Changing an antibody's interface with a PemK family regulator

An arginine on one strand of the target, a bacterial PemK family transcriptional regulator, meets both chains of this antibody Fv. Around it lie a lysine, more arginines and a hydrophobic patch built on a tryptophan.

Target sequence: MKRGEIRWYIFRSPDKRRPVLILTRNEVIDHLNEIIVVPVTRTIRAITTEVVLTSDDGMPVTCALNFDHVSLAQRDRIRQTLCSLPESRWPEVRRALLVACGFVDQETR

Starting design: VH: QVQLVQSGAEVKKPGASVKVSCKASGYTFTDYDIHWVRQAPGQGLEWMGYIDPKKGKAKYNEKFRGKATMTSDTSASTAYMELSSLRSDDTAVYYCARDDLMKNALDYWGQGTTVTVSS VL: DIVMTQSPSTLSASVGDRVTITCKASQDFKGFYAWYQQKPGKAPKLLISDGTKLQSGVPSRFSGSGSGTEFTLTISSLQPDDFATYFCQQIDWDIITFGQGTKLEIK

Co-folded model of the target and the binder:
Amino acid sequence: MKRGEIRWYIFRSPDKRRPVLILTRNEVIDHLNEIIVVPVTRTIRAITTEVVLTSDDGMPVTCALNFDHVSLAQRDRIRQTLCSLPESRWPEVRRALLVACGFVDQETR
Amino acid sequence: QVQLVQSGAEVKKPGASVKVSCKASGYTFTDYDIHWVRQAPGQGLEWMGYIDPKKGKAKYNEKFRGKATMTSDTSASTAYMELSSLRSDDTAVYYCARDDLMKNALDYWGQGTTVTVSS
Amino acid sequence: DIVMTQSPSTLSASVGDRVTITCKASQDFKGFYAWYQQKPGKAPKLLISDGTKLQSGVPSRFSGSGSGTEFTLTISSLQPDDFATYFCQQIDWDIITFGQGTKLEIK
């Protein structure tokens, strides 16, 4: 398991099966039972706290990372890798996370 | 021991409705979704949707939206599926099945309920 | 939407044969796959979950394998009790798709 992988995750109801982006830093990830993740949604709101993913990113359908729902994932509920986030997408991820956490004001659009 | 016991066979006329029950036992009912699957005579399995008994919310295969209504009664550990405006091509066996999220599969099935729609 | 295509539609075999049933998905979600056995007049029975995990009480002659869009069910030495219809299944998020079925008949 590495930071930047997008993996299937088994949420409890109601979210159930849903991909997540692994955010926990690689230096500690192998030692933790709870992992910082960002869930993927198929309901795209096109807001600054979402990062839209497509087949160019390795996703089978157009979807979005939802940074308003950053959470802790249980290691034993993290399943197989769908893809890894391309290096070019990390600036968008960083910005969406900072906006969602209130460290940066969202741009007007 | 996990069991799903369905209501008995139904014979209906076109235009009627039918409500099939699925009584669960041997596990905590609200911990698992109940899916409904139909099988027309001589045909394969067709997923219809599910009820989440903890939230009381259903999700439907688009094909069955407006035809099927899925509900649950947590005090009775029972899931229900109602079919409205029955037609002859609704003749099928209807199964309930438990979705075990950790297995990612339907691990226990009811015995099936035959619904026959004829004039 | 995912389409699951099983092959063959019908398979004739003898007791003791090794048989393979293939299921092909129209897209690769890297999702979750399962196999079911159904005998006439009975509900389906889960054989294999997550593509390869044999369910409790299922004989070890059953095995699942595959990756990407192609998955197989193998029966290493066919027994009389194994003549049935077999279905593959994929789960995409919370949507279930079944293959059309493979009828395994006695030769």

Nothing here is measured experimentally; all structures and binding effects are computational predictions. Binder residues are marked heavy or light, and unmarked residues belong to the target. Numbering runs sequentially along each chain rather than by an antibody scheme.

At the start, heavy-chain aspartates pair with target Lys16 and Arg17, while light-chain aromatic rings lie against target Trp8 and its surroundings. Each round alters the parent, meaning the best design so far.

Round 1. Light phenylalanine 29, resting on Pro60 and Val61, changes to leucine, and light tryptophan 93, covering Trp8, Arg18, Pro19 and Val40 through Arg42, to phenylalanine. Per the model, binding moves downward, so the parent stays. The leucine loses Val61, the smaller ring loses Val40 and Thr41, and a backbone hydrogen bond to Trp8 shifts from light Lys30 to light Leu29. Thinner packing may be the cost in this setting.

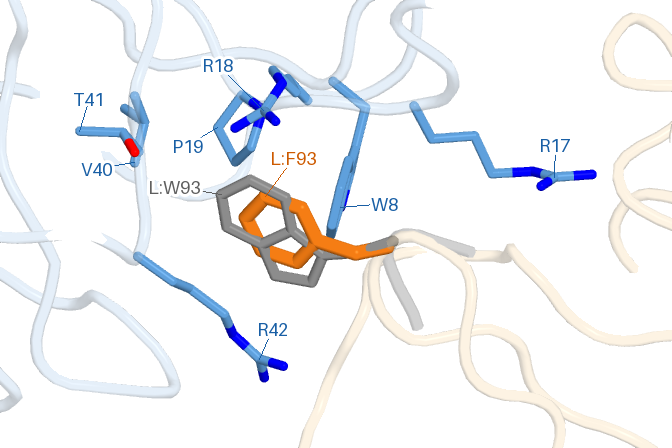
Light tryptophan 93 to phenylalanine near Trp8, Pro19 and Arg42, with the old side chain gray, the new one orange and target residues blue. Throughout, dashed lines are the polar contacts of just the one model drawn; a bond that most other predictions lack is treated as absent in the text.

Round 2. Heavy tyrosine 50, against Lys16, changes to serine, and heavy asparagine 104, which hydrogen-bonds to Arg17 from CDR-H3, to aspartate. The predicted advantage goes to the parent by a wide margin. The variant cannot be placed reliably on the target, so contacts offer no explanation.

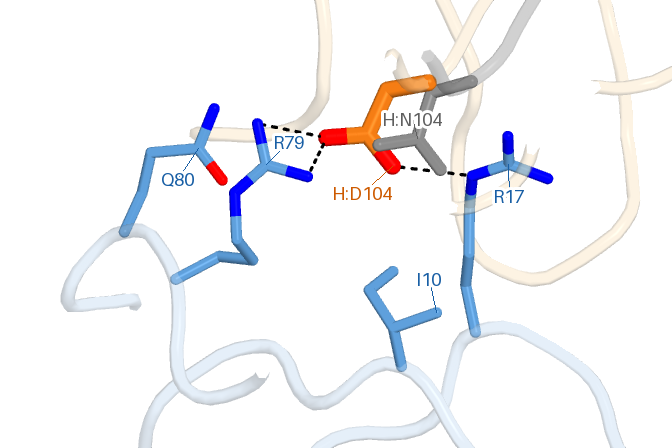
Heavy asparagine 104 to aspartate, with target Ile10, Arg17, Arg79 and Gln80.

Round 3. Heavy asparagine 104, the partner of Arg17, changes to aspartate, now alongside light phenylalanine 29 to tyrosine beside Pro60 and Val61. The pair seems to hurt predicted binding badly and is dropped. Again no trustworthy complex emerges. Suspicion falls on the shared aspartate, although neither round tests it alone.

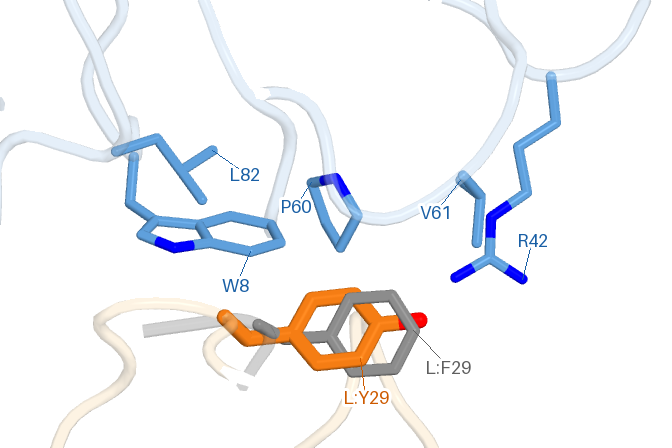
Light phenylalanine 29 to tyrosine, with target Trp8, Pro60 and Val61.

Round 4. Light phenylalanine 32, nestled among Trp8, Ile10, Arg17, Arg79 and Gln80, changes to isoleucine, and light isoleucine 95, grazing Arg42, to tryptophan. With these introduced, computed affinity falls, and the parent stands. Light Ile32 reaches only Trp8, the tryptophan finds no lasting partner, and light Lys30 loses its backbone hydrogen bonds. A broad ring at light 32 probably helps seat CDR-L1.

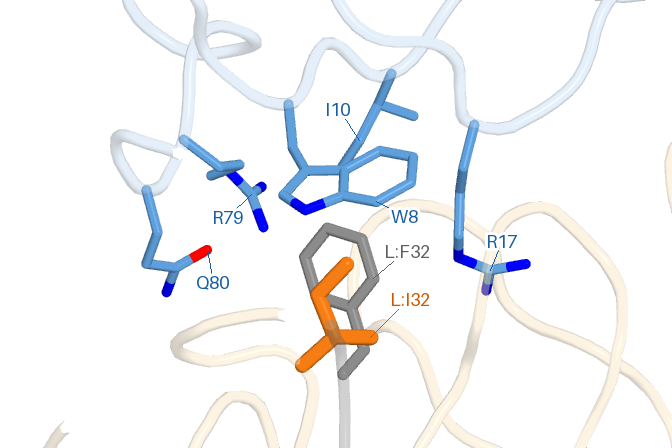
Light phenylalanine 32 to isoleucine, with target Trp8, Ile10, Arg17 and Gln80.

Round 5. Light phenylalanine 29, on Pro60 and Val61, changes to leucine, and light aspartate 92, just brushing Trp8 from CDR-L3, to phenylalanine. The complex is expected to form far more readily, and this variant becomes the parent. Light Phe92 covers Trp8, Pro60 and Val61 as the leucine recedes, and light Trp93 gains a backbone hydrogen bond to Arg17. Replacing a charge with a ring likely suits this hydrophobic patch.

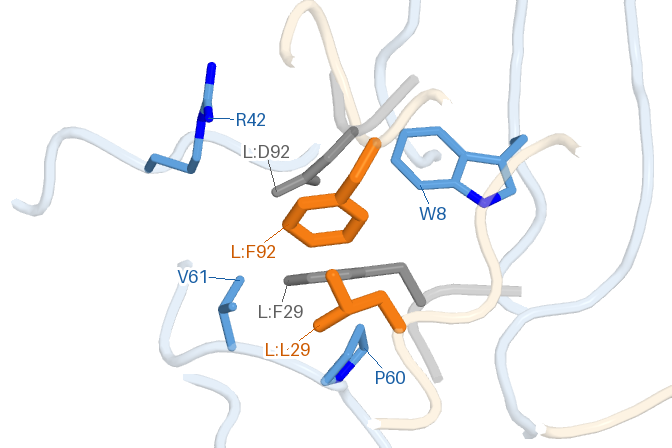
Light aspartate 92 to phenylalanine and light phenylalanine 29 to leucine, with target Trp8, Pro60 and Val61.

Round 6. Light leucine 29, at the edge of Pro60, changes to tyrosine, and light phenylalanine 92, on Trp8, Pro60 and Val61, to aspartate. Modelled binding moves sharply downward, leaving the parent in place. The tyrosine covers Pro60 and Val61, but the aspartate hardly meets Trp8, and light Trp93 loses its bond to Arg17. A ring at light 29 apparently cannot replace one at light 92.

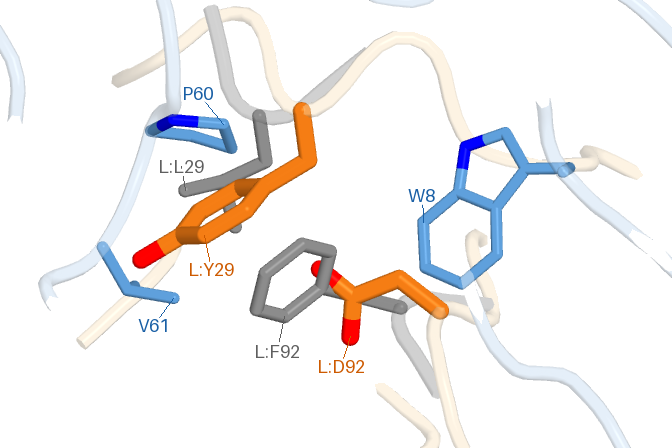
Light phenylalanine 92 to aspartate and light leucine 29 to tyrosine, with target Trp8, Pro60 and Val61.

Round 7. Heavy aspartate 100 changes to histidine and heavy alanine 105 to glutamine; both original residues only skim Arg17. The parent holds a large predicted advantage. The histidine still skims Arg17 and the glutamine makes no stable contact, which explains little. Losing negative charge near a basic surface, or disturbing CDR-H3, might be responsible.

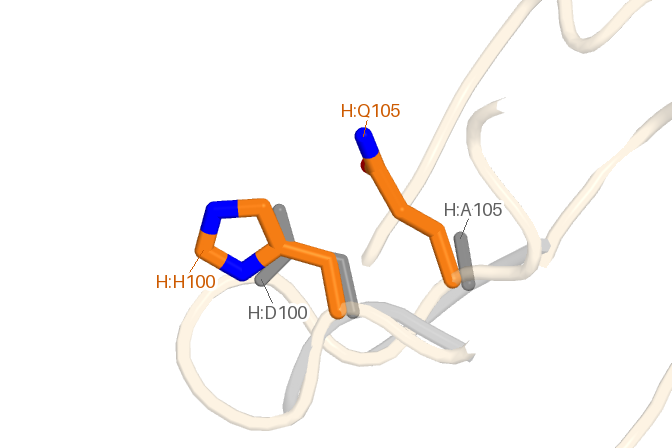
Heavy aspartate 100 to histidine and heavy alanine 105 to glutamine, with no target residue near enough to draw.

Round 8. Heavy asparagine 104 changes to lysine and light tryptophan 93 to valine. Both originals hydrogen-bond to Arg17, and the tryptophan also spans the surface from Trp8 to Arg42. The changes seem to hurt greatly in the model and are discarded. No dependable arrangement is found, but a positive charge beside Arg17 and the loss of a ring are both plausible liabilities.

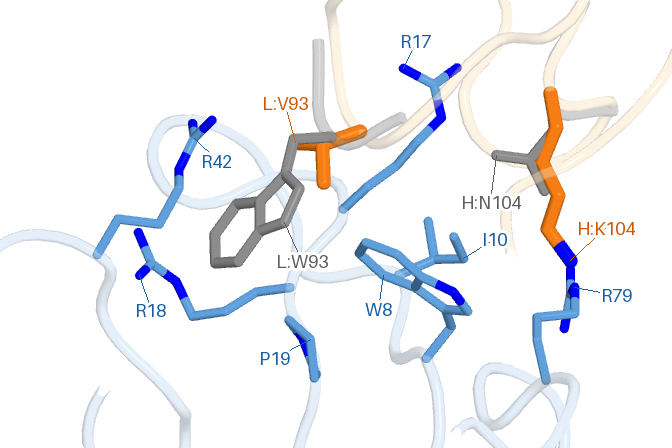
Light tryptophan 93 to valine and heavy asparagine 104 to lysine, laid onto the parent's pose near target Trp8, Arg17 and Arg42.

Round 9. Light phenylalanine 32, against Trp8, Arg17, Arg79 and Gln80, changes to tryptophan, and light tropyophan 93, over Trp8, Arg18, Pro19, Val40 and Arg42, to glutamine. Predicted affinity falls steeply, and the parent remains. Light Trp32 adds Ile10 and a hydrogen bond to Gln80, but the glutamine's packing shrinks to Trp8, and light Phe92 leaves Val61. The lost coverage probably outweighs the gains.

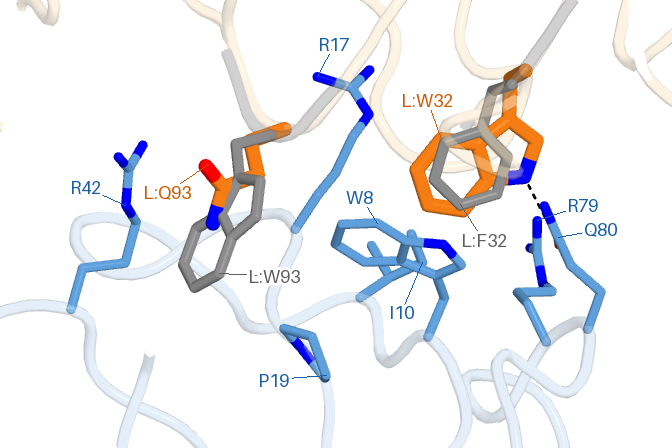
Light phenylalanine 32 to tryptophan and light tryptophan 93 to glutamine, with target Trp8, Arg17 and Gln80.

Round 10. Heavy leucine 101, lying along Lys16 and Arg17, changes to glutamine, and light aspartate 50, grazing Arg79, to glycine. The complex is expected to form less readily, so neither is kept. The glutamine retains its neighbours and bonds to the Arg17 backbone, while the glycine has no steady contact and heavy Met102 loses its backbone bond to Arg79. A looser hold on Arg79 may be the reason.

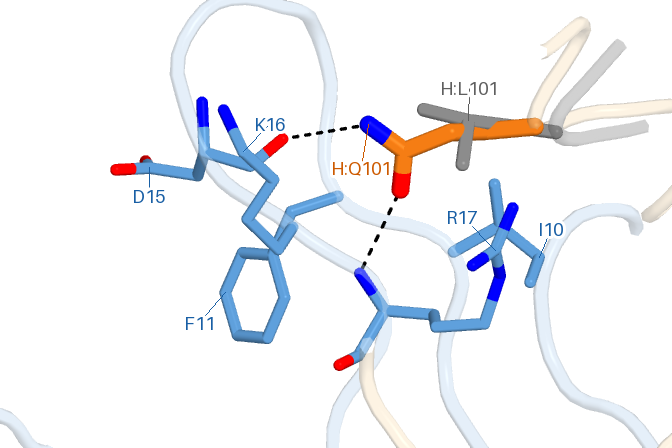
Heavy leucine 101 to glutamine, with target Ile10, Lys16 and Arg17.

Round 11. Heavy aspartate 99, salt-bridged to Arg17, changes to glutamate, and light leucine 29, brushing Pro60, to phenylalanine. Per the model, binding moves neither up nor down appreciably, and the parent is retained. The longer acid reaches both Lys16 and Arg17, but heavy Asp52 releases Lys16 and heavy Leu101 leaves Arg17. With the new ring making only glancing contact, this looks like an even trade.

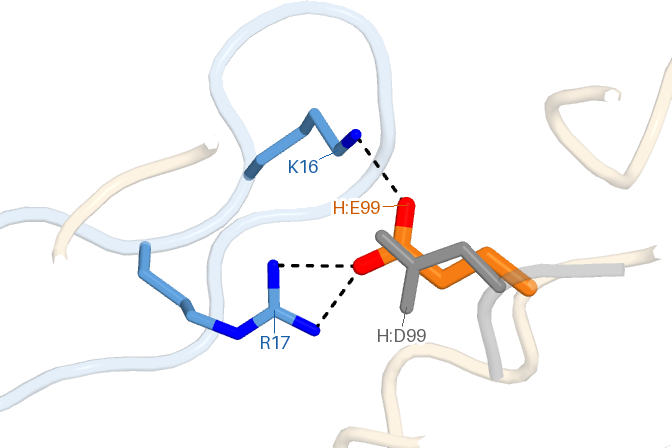
Heavy aspartate 99 to glutamate, with target Lys16 and Arg17.

Round 12. Heavy lysine 54, against Ser13, changes to histidine, and heavy asparagine 104, bonded to Arg17, to glutamine. The predicted advantage lies with the parent. The glutamine keeps the bond and touches Ile10, but heavy Met102 loses Ile10 and the histidine loses Ser13. The longer amide may crowd its neighbour, though either change could carry the cost.

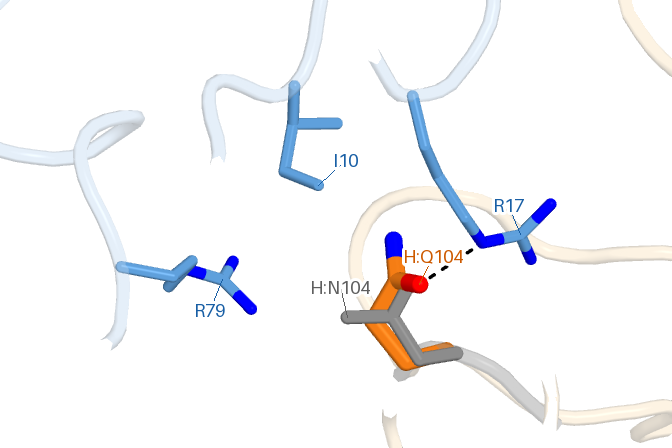
Heavy asparagine 104 to glutamine, with target Ile10, Arg17 and Arg79.

Round 13. Heavy asparagine 104, on Arg17, changes to glutamine, and light glycine 31, whose backbone bonds to Gln80, to threonine. This combination seems to hurt computed binding and is set aside. The glutamine now only grazes the target, the threonine rests on Trp8 without the Gln80 bond, and light Trp93 loses its bond to Arg17. Added bulk may shift both loops.

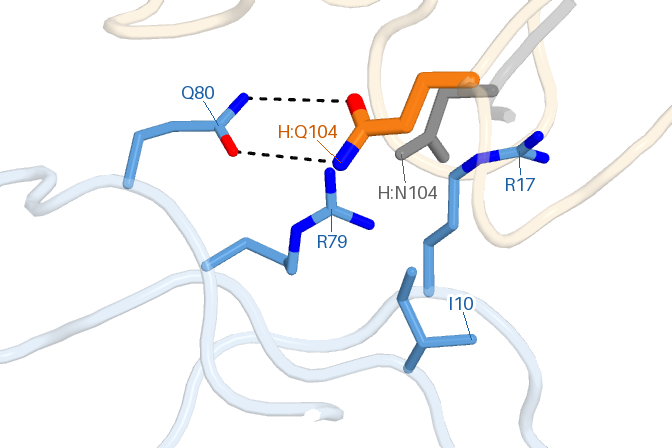
Heavy asparagine 104 to glutamine, with target Ile10, Arg17, Arg79 and Gln80.

Round 14. Heavy methionine 102, touching Ile10 and Arg77, changes to tyrosine, and heavy asparagine 104, bonded to Arg17, to isoleucine. With both introduced, modelled affinity falls far below that of the parent, which stays. The isoleucine takes over Ile10, but its side chain cannot hydrogen-bond, and heavy Leu101 and light Ile91 also leave Arg17. The pocket around that arginine appears to loosen.

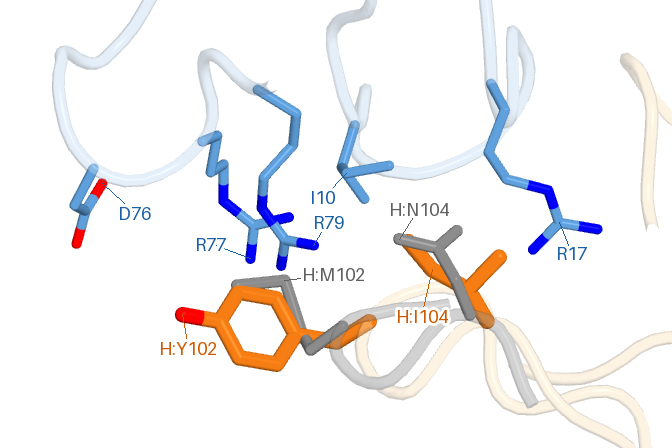
Heavy methionine 102 to tyrosine and heavy asparagine 104 to isoleucine, with target Ile10, Arg17 and Arg77.

Round 15. Heavy methionine 102, contacting Ile10, Arg77 and Arg79, changes to valine, and heavy asparagine 104, on Arg17, to aspartate. The complex is predicted to form much less readily, so the parent continues. The aspartate does form a salt bridge with Arg17, but the valine merely brushes Arg79, and light Trp93 loses its backbone bond. The new charge pair apparently cannot repay these losses.

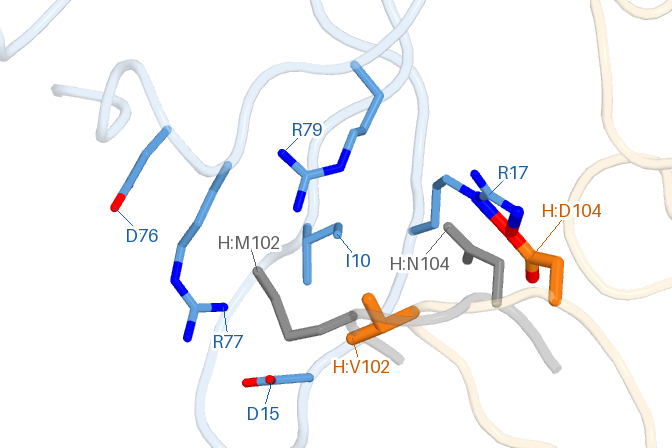
Heavy methionine 102 to valine and heavy asparagine 104 to aspartate, with target Ile10, Arg17 and Arg79.

Round 16. Heavy aspartate 33, salt-bridged to Lys16, changes to asparagine, and light phenylalanine 92, on Trp8, Pro60 and Val61, to tyrosine. Computed binding moves far downward, and neither carries forward. The asparagine turns to the Pro14 backbone, heavy Asp52 and heavy Leu101 also release Lys16, and the tyrosine misses Val61. Losing the grip on Lys16 is a likely cause, though the added hydroxyl may contribute.

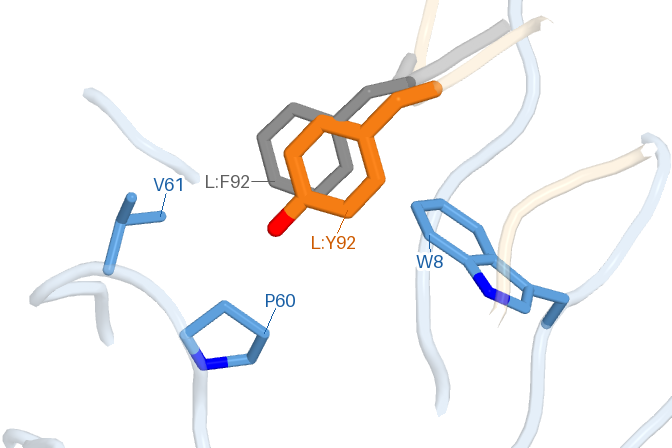
Light phenylalanine 92 to tyrosine, with target Trp8, Pro60 and Val61.

Round 17. Light tyrosine 33, with no lasting target contact, changes to arginine, and light tryptophan 93, over Trp8, Arg18, Pro19, Val40 and Arg42, to phenylalanine. The predicted advantage goes to the variant, which becomes the parent. The phenylalanine gives up Val40 and the backbone bond to Arg17, the arginine stays off the target, and heavy Asp52 gains a hydrogen bond to Ser13. These contacts do not clearly explain the gain. Since light Phe93 also appears in round 1, its companions probably matter.

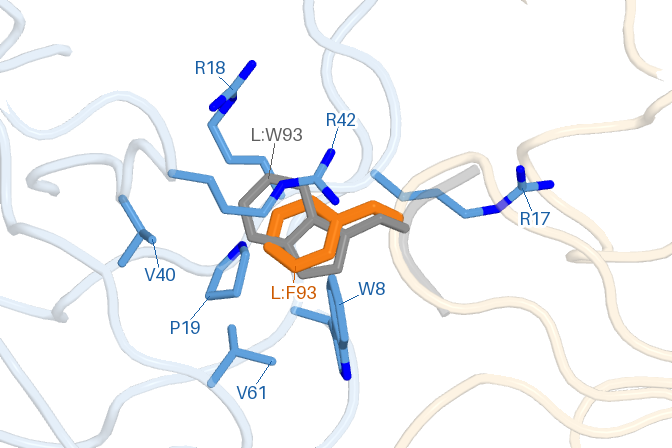
Light tryptophan 93 to phenylalanine, with target Trp8, Arg18, Pro19 and Arg42.

Round 18. Heavy leucine 101, against Ile10, Lys16 and Arg17, changes to alanine, and heavy alanine 105, skimming Arg17, to tryptophan. The changes seem to hurt predicted binding severely, and the parent stands. The variant has no reliable placement, so a cavity at heavy 101 or crowding at heavy 105 remains a guess.

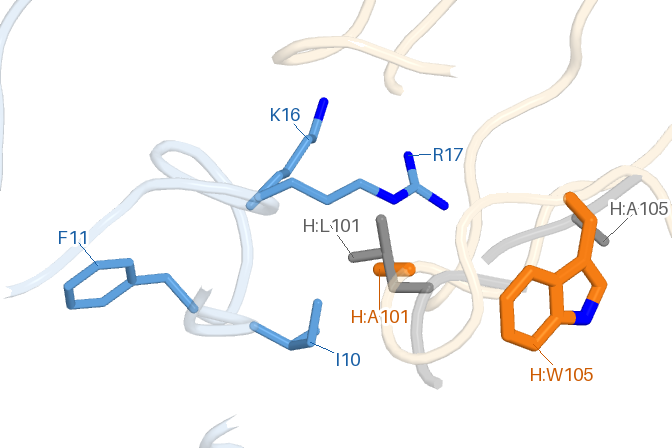
Heavy leucine 101 to alanine and heavy alanine 105 to tryptophan, laid onto the parent's pose near target Ile10, Lys16 and Arg17.

The best design overall comes from round 17 and is predicted to bind far better than the start. It carries light Leu29 and light Phe92 from round 5, plus light Arg33 and light Phe93.

Final design: VH: QVQLVQSGAEVKKPGASVKVSCKASGYTFTDYDIHWVRQAPGQGLEWMGYIDPKKGKAKYNEKFRGKATMTSDTSASTAYMELSSLRSDDTAVYYCARDDLMKNALDYWGQGTTVTVSS VL: DIVMTQSPSTLSASVGDRVTITCKASQDLKGFRAWYQQKPGKAPKLLISDGTKLQSGVPSRFSGSGSGTEFTLTISSLQPDDFATYFCQQIFFDIITFGQGTKLEIK

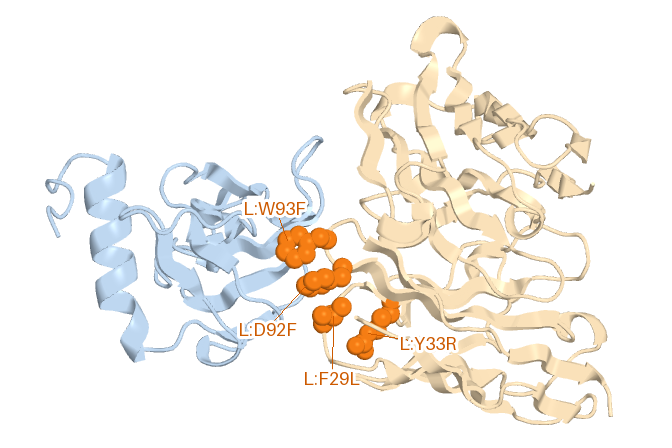
The whole final complex, with the target pale blue, the binder pale orange and side chains that differ from the start as orange spheres.

Because every round pairs its changes, preferences at single positions are inferences. On the light chain, the predictions favor aromatic rings around target Trp8: phenylalanine at light 92 reaching Pro60 and Val61, phenylalanine at light 32, and phenylalanine or tryptophan at light 93. With light Phe92 present, light 29 seems to accept leucine or phenylalanine.

For the target's basic residues, the predictions favor well-placed acids: heavy Asp33 and heavy Asp52 at Lys16, heavy Asp99 or perhaps glutamate at Arg17, and, in the final complex, light Asp50 at Arg79 and light Asp94 at Arg42. They also favor hydrophobic heavy Leu101 and heavy Met102 over Ile10, with the compact, neutral heavy Asn104 beside Arg17.

They disfavor designs that replace heavy Asn104, even with an acid, or that enlarge heavy Ala105 or light Gly31, remove acids near the basic surface, or give up the rings around Trp8.